The surface this binder covers on its target, a DUF4442 domain-containing protein from Sphingobacterium, spans helices, strands and loops, and mixes aromatic and aliphatic side chains with a few polar ones. Every structure and binding outcome here is a computed prediction, with nothing measured in the laboratory.

Target: MRYSPRALTWLLRFYPPFLFQGIWVKKISPGFKGAEVKIYKTPFNINTNKTLFGGTIFAAADPIFPILIDQYLQKAGFKKTVAWLKSSRIDFKKPGKTSLGYAVQLSDELLAECTQNIRTKGKIVKNLSLEIKDKNDELCAVVHCETYIRDLNFTFPDRNRKVEQ

Starting design: DDDDRSRRLFEFFSKDFPFFLSQAQKNGLNPKEALEAFVRFLFDDGFISRDFFRFLLRFVDFVFDDDD

Computed backbone of the complex, before any changes:
Amino acid sequence: MRYSPRALTWLLRFYPPFLFQGIWVKKISPGFKGAEVKIYKTPFNINTNKTLFGGTIFAAADPIFPILIDQYLQKAGFKKTVAWLKSSRIDFKKPGKTSLGYAVQLSDELLAECTQNIRTKGKIVKNLSLEIKDKNDELCAVVHCETYIRDLNFTFPDRNRKVEQ
Amino acid sequence: DDDDRSRRLFEFFSKDFPFFLSQAQKNGLNPKEALEAFVRFLFDDGFISRDFFRFLLRFVDFVFDDDD
């Protein structure tokens, strides 16, 4: 389903797994070319040392690259796509003692490559990463995301849209 | 009970939430007002406790104050 950047921001703010875990999307950039996300400490997302739960940190990062690239491609005319993390690794560098946040930007070169790959090969596999920092701008985690997108319409040109694949 | 609550919330989010968001935008609600209305819906329909409802309202106030 296609959304505007503003609508996607609202969707993610309302999304109960984000809302209940204190994950807040501050901004989705025009053209889906970036995002800013905060992770606030709440009574419900800290461990016994009062640092942010690692599962919450991962949950904040999990959907961002698939969603941005998928929405970019849907705006570019790829109407039936699926997107998710194929695999991921998170390196915890220091405890999340304050609120955390990240900002990502997708270069025009990356998005052009994604568009070409989905058009010619029907799928994309891209390794992307983001850095999660505390309010003192100190690095707390690095998330490595093997991002997968597939065009469900990438089959023979005469094939009609069937539910079976 | 709590499993049924989670399932009903998922069904609302997947079926009715896009319509709710569309109506909020049409009616000129700013993002804070729309999210407060959603949190109140969650409480009024029994999805969250009164204490969690109060927490979520305070959280919404906090994040919109911090948003700029």

The binder is a 68-residue minibinder that begins without a reliable pose on the target. Each variant mutates the template, meaning the best design so far, and is compared with it.

True or false: the A34I variant would bind better than the template?

Result: False, it is predicted to underperform. Isoleucine adds hydrophobic bulk to the binder's second helix, but neither version docks reliably, so contacts cannot explain the decline.

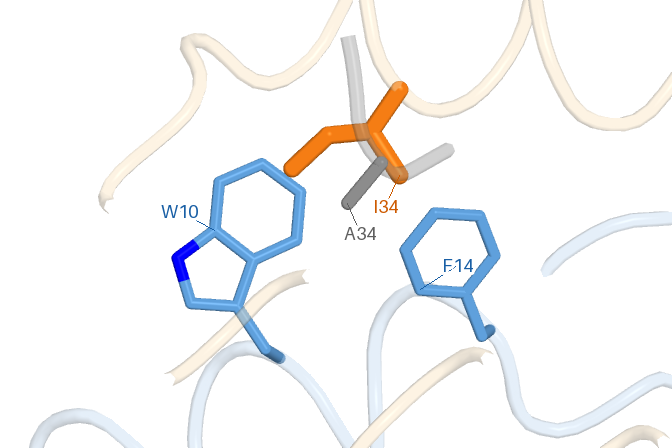
A34I near target Trp10 and Phe14, with the old side chain gray, the new one orange and target residues blue. Here and below, any dashes link polar atoms that lie close in one sampled model; the discussion ignores those that don't recur across predictions.

Would L35F tighten or loosen the grip on the target?

Result: Loosen it, by prediction. An aromatic ring replaces leucine in the second helix, and the pose stays too uncertain to suggest why it fares worse.

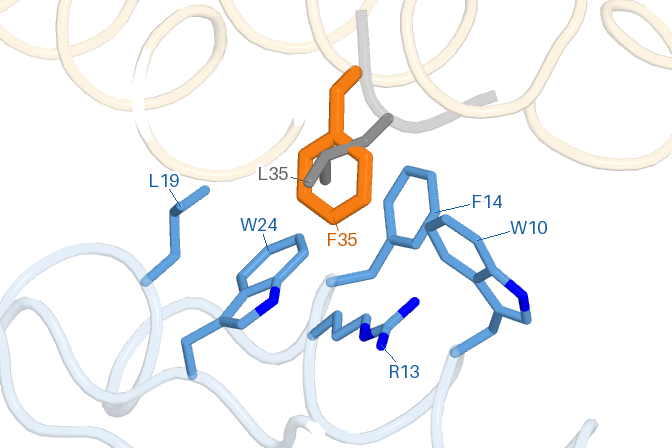
L35F with target Trp10, Arg13, Phe14, Leu19 and Trp24.

Do F38Y and F62M together hurt or help binding?

Result: They are predicted to help, and a credible pose emerges. Binder Tyr38, in the second helix, rests against target Phe14, while binder Met62, in the third, meets target Tyr40. Both contacts plausibly bury aromatic surface, though neither mutation can take the credit alone. This variant becomes the template.

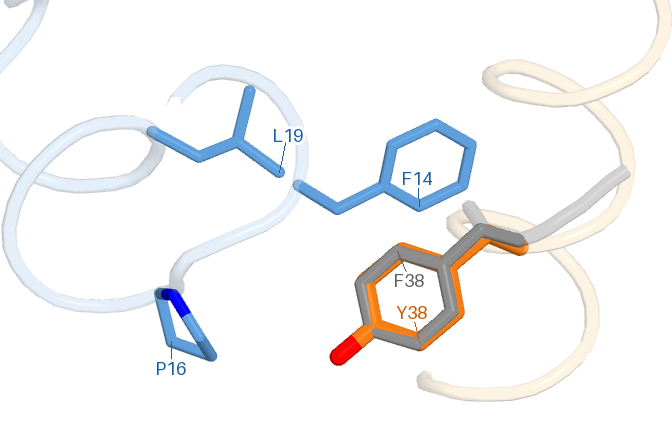
F38Y with target Phe14, Pro16 and Leu19.

If Y38I were adopted, would it be worth keeping?

Result: No, predicted binding declines. The binder's tyrosine lay against target Phe14, and with isoleucine the pose becomes uncertain. A shorter, branched side chain probably cannot replace that ring contact.

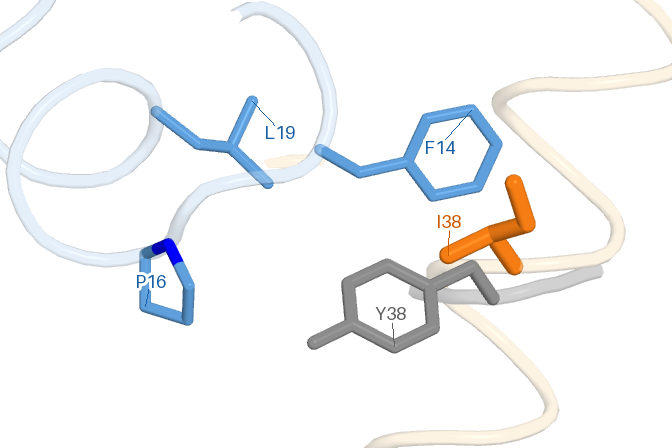
Y38I with target Phe14, Pro16 and Leu19.

True or false: the L9K and F20Y variant would outperform the template?

Result: False, the two roughly tie in predicted binding. In the first helix, binder Leu9 and Phe20 touched target Pro16 and Phe14 respectively, while their more polar replacements hold no lasting contact. Binder Phe17 also leaves target Trp10, but binder Leu21 reaches target Phe14, perhaps compensating. The template stays.

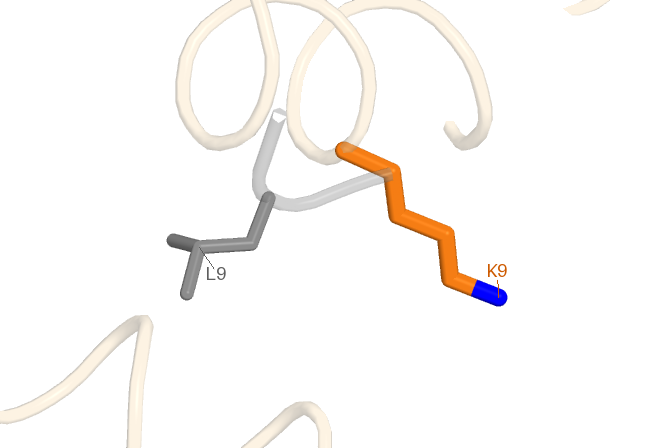
L9K, with no target residue near enough to draw.

Would A34K with I48W tighten or loosen the grip?

Result: Loosen it greatly, in the prediction. Binder Ala34 grazed target Phe14, and binder Ile48, in a loop, sat against target Phe20. Now no dependable pose remains. A charge beside one ring or excess bulk beside the other could be responsible.

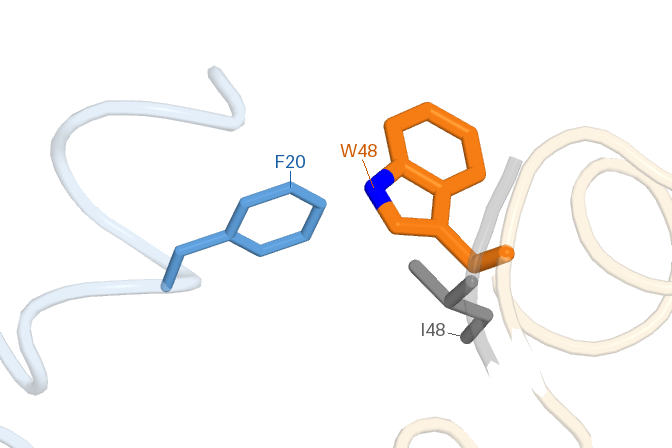
I48W with target Phe20.

Does V39Y hurt or help binding?

Result: It is predicted to hurt badly. Binder Val39, in the second helix, only brushed target Leu19, yet tyrosine leaves the docking unresolved. There may be no room here for a large ring.

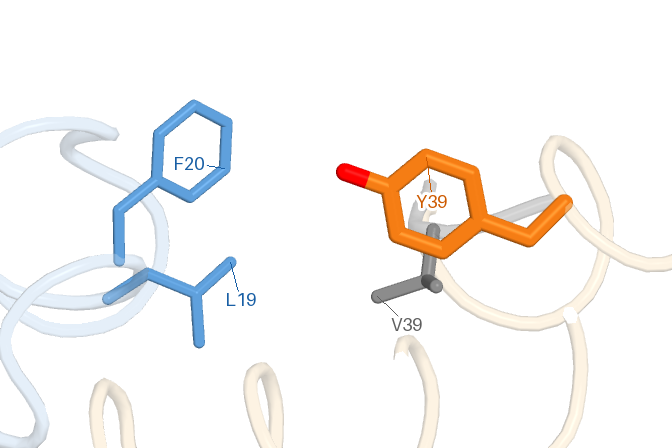
V39Y with target Leu19 and Phe20.

Would S6Y and F13W, if adopted together, be worth keeping?

Result: Yes, predicted binding improves, and both first-helix mutations enter the template. Binder position 6 has no lasting target contact before or after. Binder Trp13 retains the phenylalanine's contacts with target Phe14, Tyr15 and Pro16 but drops Leu11, and binder Phe17 loses target Trp10. The broader ring may suit this patch, but the contacts do not explain the gain or show which mutation supplies it.

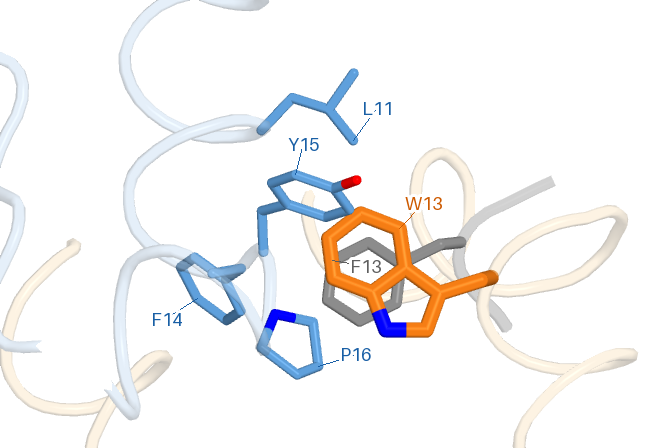
F13W with target Leu11, Phe14, Tyr15 and Pro16.

True or false: the F52Q variant would bind better than the template?

Result: False, it is predicted to fall far behind. Binder Phe52, in the third helix, nestled against target Phe20 and Phe44, and with glutamine the binder finds no convincing placement. A polar amide is probably a poor partner for these two rings.

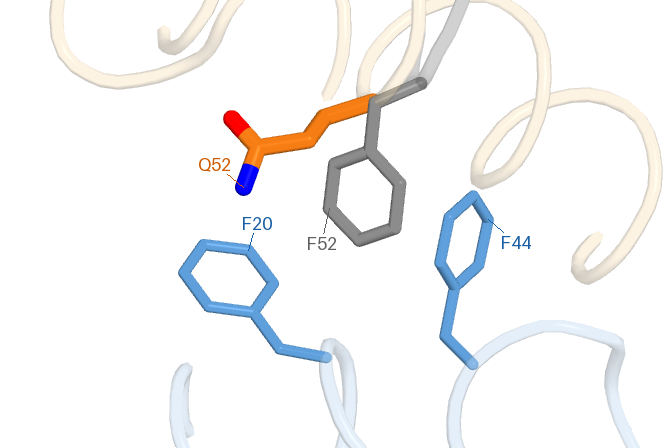
F52Q with target Phe20 and Phe44.

Would F55H tighten or loosen the grip?

Result: Tighten it, by prediction. In the third helix, histidine keeps the contacts with target Thr42 and Phe44 and gives up Pro43. Binder Tyr38 now reaches target Leu19, and binder Phe59 reaches target Trp24. A smaller, more polar ring beside this target loop may let the binder settle better. His55 joins the template.

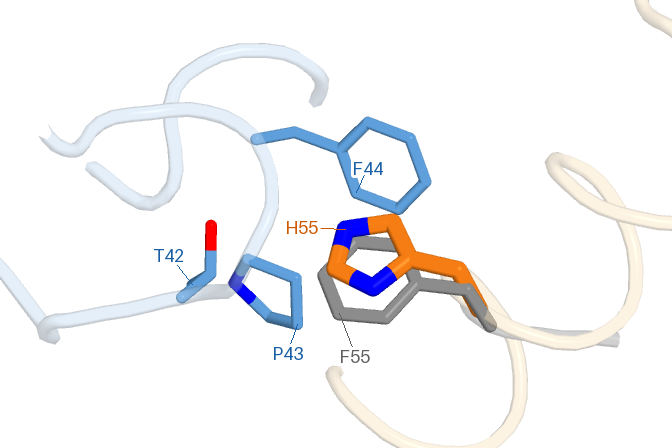
F55H with target Thr42, Pro43 and Phe44.

Do F59M and V63T together hurt or help binding?

Result: They hurt predicted binding severely, and the pose becomes unreliable. In the third helix, binder Phe59 covered target Leu19, Gly22, Trp24 and Tyr40, with binder Val63 sharing the last two. Losing the ring, adding a hydroxyl, or both may spoil this hydrophobic cluster.

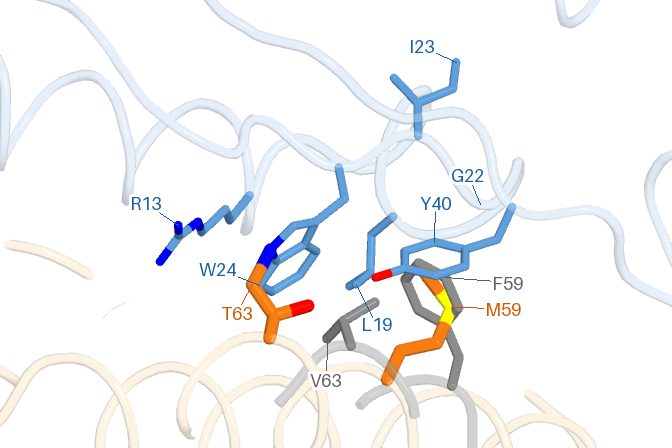
F59M and V63T with target Leu19, Gly22, Trp24 and Tyr40.

If F59Y were adopted, would it be worth keeping?

Result: Not especially, as predicted binding barely changes. Tyrosine holds target Leu19, Gly22 and Tyr40 but loses Trp24, while binder Leu35 picks up target Leu19. Keeping a ring seems to preserve most of the fit. The template retains Phe59.

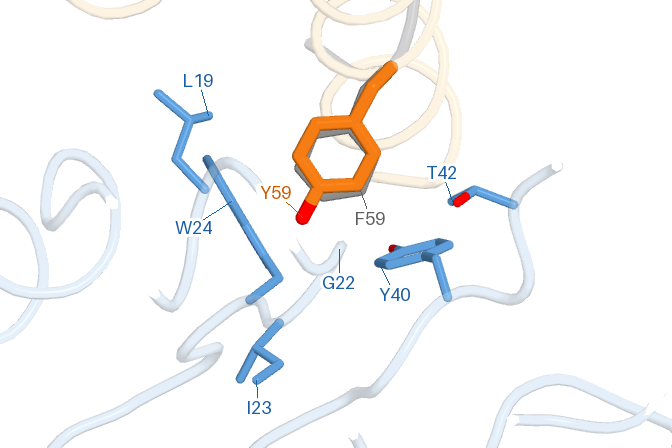
F59Y with target Leu19, Gly22, Trp24 and Tyr40.

True or false: the A34H and I48P variant would outperform the template?

Result: False, it is predicted to do much worse. Binder Ala34's light touch on target Phe14 and binder Ile48's contact with target Phe20 give way to an uncertain pose. As with A34K and I48W, position 34 turns polar while the loop loses its isoleucine, so the blame cannot be divided.

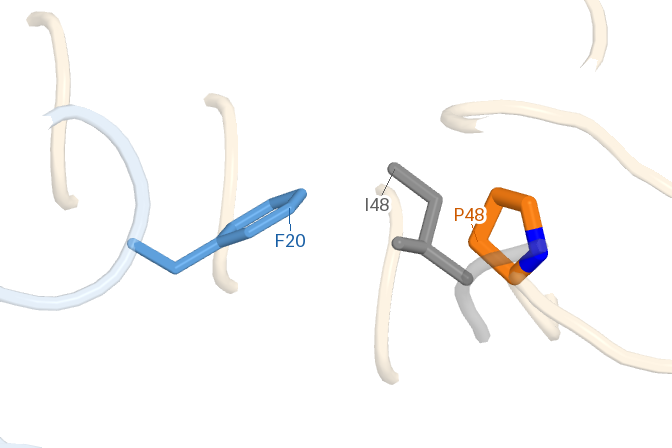
I48P with target Phe20.

On the current template, would L35F tighten or loosen the grip?

Result: Loosen it, the prediction says. Binder Leu35 touched target Phe14 and Trp24. Phenylalanine adds Trp10, Arg13 and Leu19, and binder Tyr38 gains a hydrogen bond to the backbone of target Phe14. These extra contacts do not explain the decline, but leucine has now prevailed in both settings.

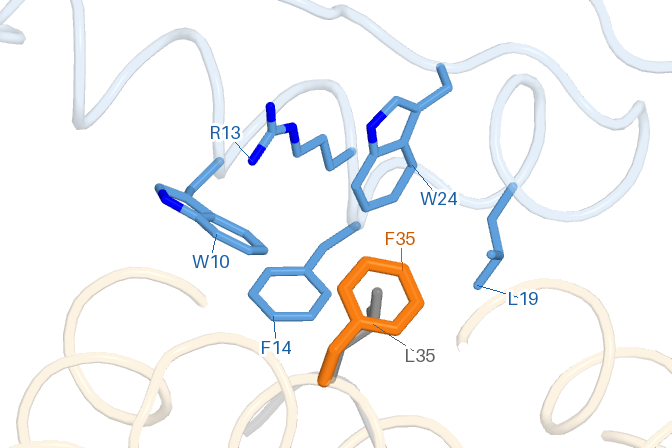
L35F with target Trp10, Arg13, Phe14, Leu19 and Trp24.

Does L56V hurt or help binding?

Result: It hurts predicted binding. Both side chains meet target Leu19 and Phe20 from the third helix, and binder Leu35 even gains target Leu19. With no partner lost, the cause may be valine's shorter reach or its weaker preference for helices.

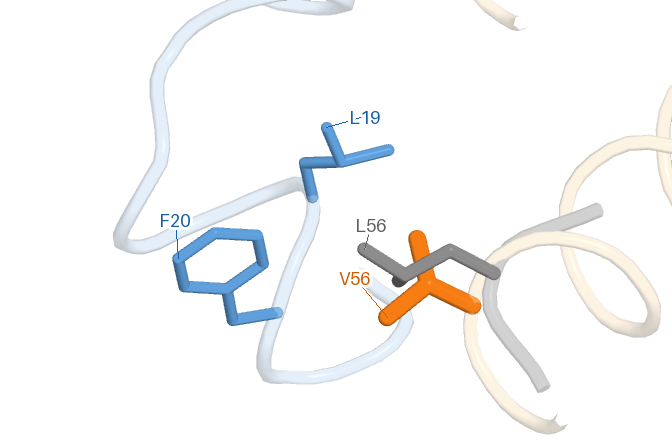
L56V with target Leu19 and Phe20.

If Y38V were adopted, would it be worth keeping?

Result: No, predicted binding drops sharply. Binder Tyr38 spanned target Phe14 and Leu19, and valine leaves no trustworthy pose. Together with Y38I, this suggests that short, branched side chains cannot stand in for the ring.

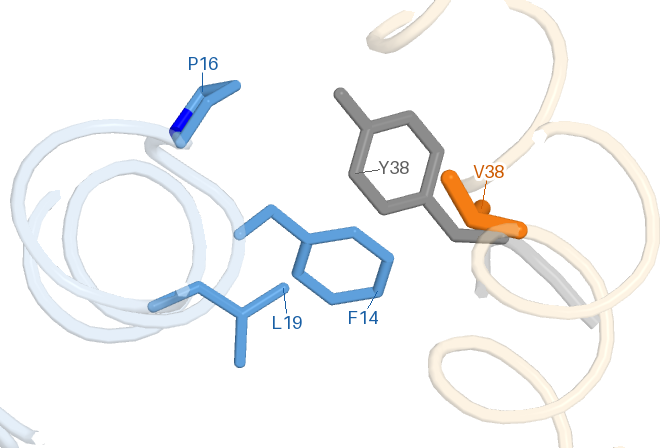
Y38V with target Phe14, Pro16 and Leu19.

True or false: on the current template, the A34I variant would bind better?

Result: True, it is predicted to win by a wide margin and becomes the template. Where alanine skimmed target Phe14, isoleucine presses against both Trp10 and Phe14. Binder Trp13 and Tyr38 gain hydrogen bonds to the backbone of target Leu11 and Phe14 respectively, and binder Leu9 gains a contact with target Pro16. These gains apparently outweigh the contacts lost by binder Phe59 with target Trp24 and binder Phe64 with target Trp10, and binder Asp66's lost salt bridge to target Lys26. The same mutation set back the starting design, so filling this space probably pays only once other residues hold the binder in place.

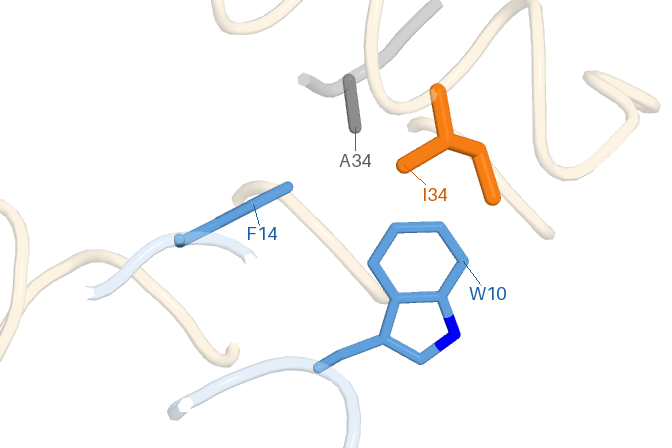
A34I with target Trp10 and Phe14.

That variant is the best overall, carrying S6Y, F13W, A34I, F38Y, F55H and F62M. It has a confident modelled interface and is predicted to bind far better than the start.

Final design: DDDDRYRRLFEFWSKDFPFFLSQAQKNGLNPKEILEAYVRFLFDDGFISRDFFRHLLRFVDMVFDDDD

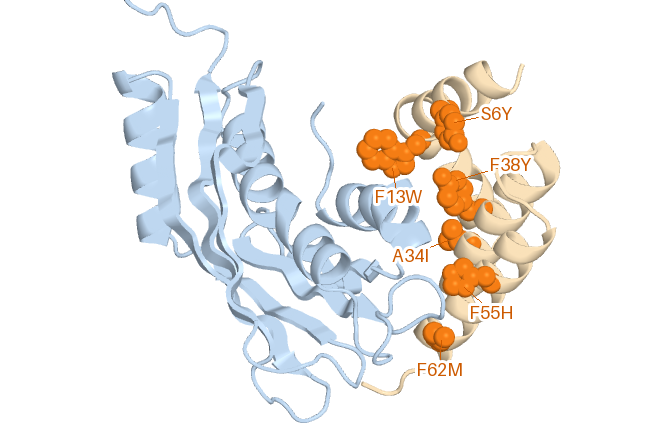
The final complex, with the target pale blue, the binder pale orange and side chains that differ from the start as orange spheres.

For this target, the predictions favor fitted hydrophobic side chains on two neighboring patches. Around target Trp10, Phe14 and Pro16, they favor binder Ile34, Leu35 and Tyr38, along with Trp13, which arrives only as part of a pair. The tryptophan and tyrosine offer both ring packing and hydrogen bonds to the target backbone. Across target Leu19, Phe20, Trp24, Tyr40 and Phe44, they favor binder Phe52, Leu56 and phenylalanine or tyrosine at 59, supported by Ile48, Met62 and Val63. Binder His55 suits the loop at target Thr42. Binder Asp66 adds a salt bridge to target Lys38 and a hydrogen bond to target Tyr40, though its value is untested.

On the binder, the predictions argue against large rings at 35 and 39, short branched side chains at 38 and 56, and glutamine at 52. They also disfavor making 34 polar while replacing Ile48, and swapping Phe59 and Val63 for methionine and threonine together. More contacts do not always mean better predicted binding, and a mutation that fails without a settled pose can deserve another try once there is one.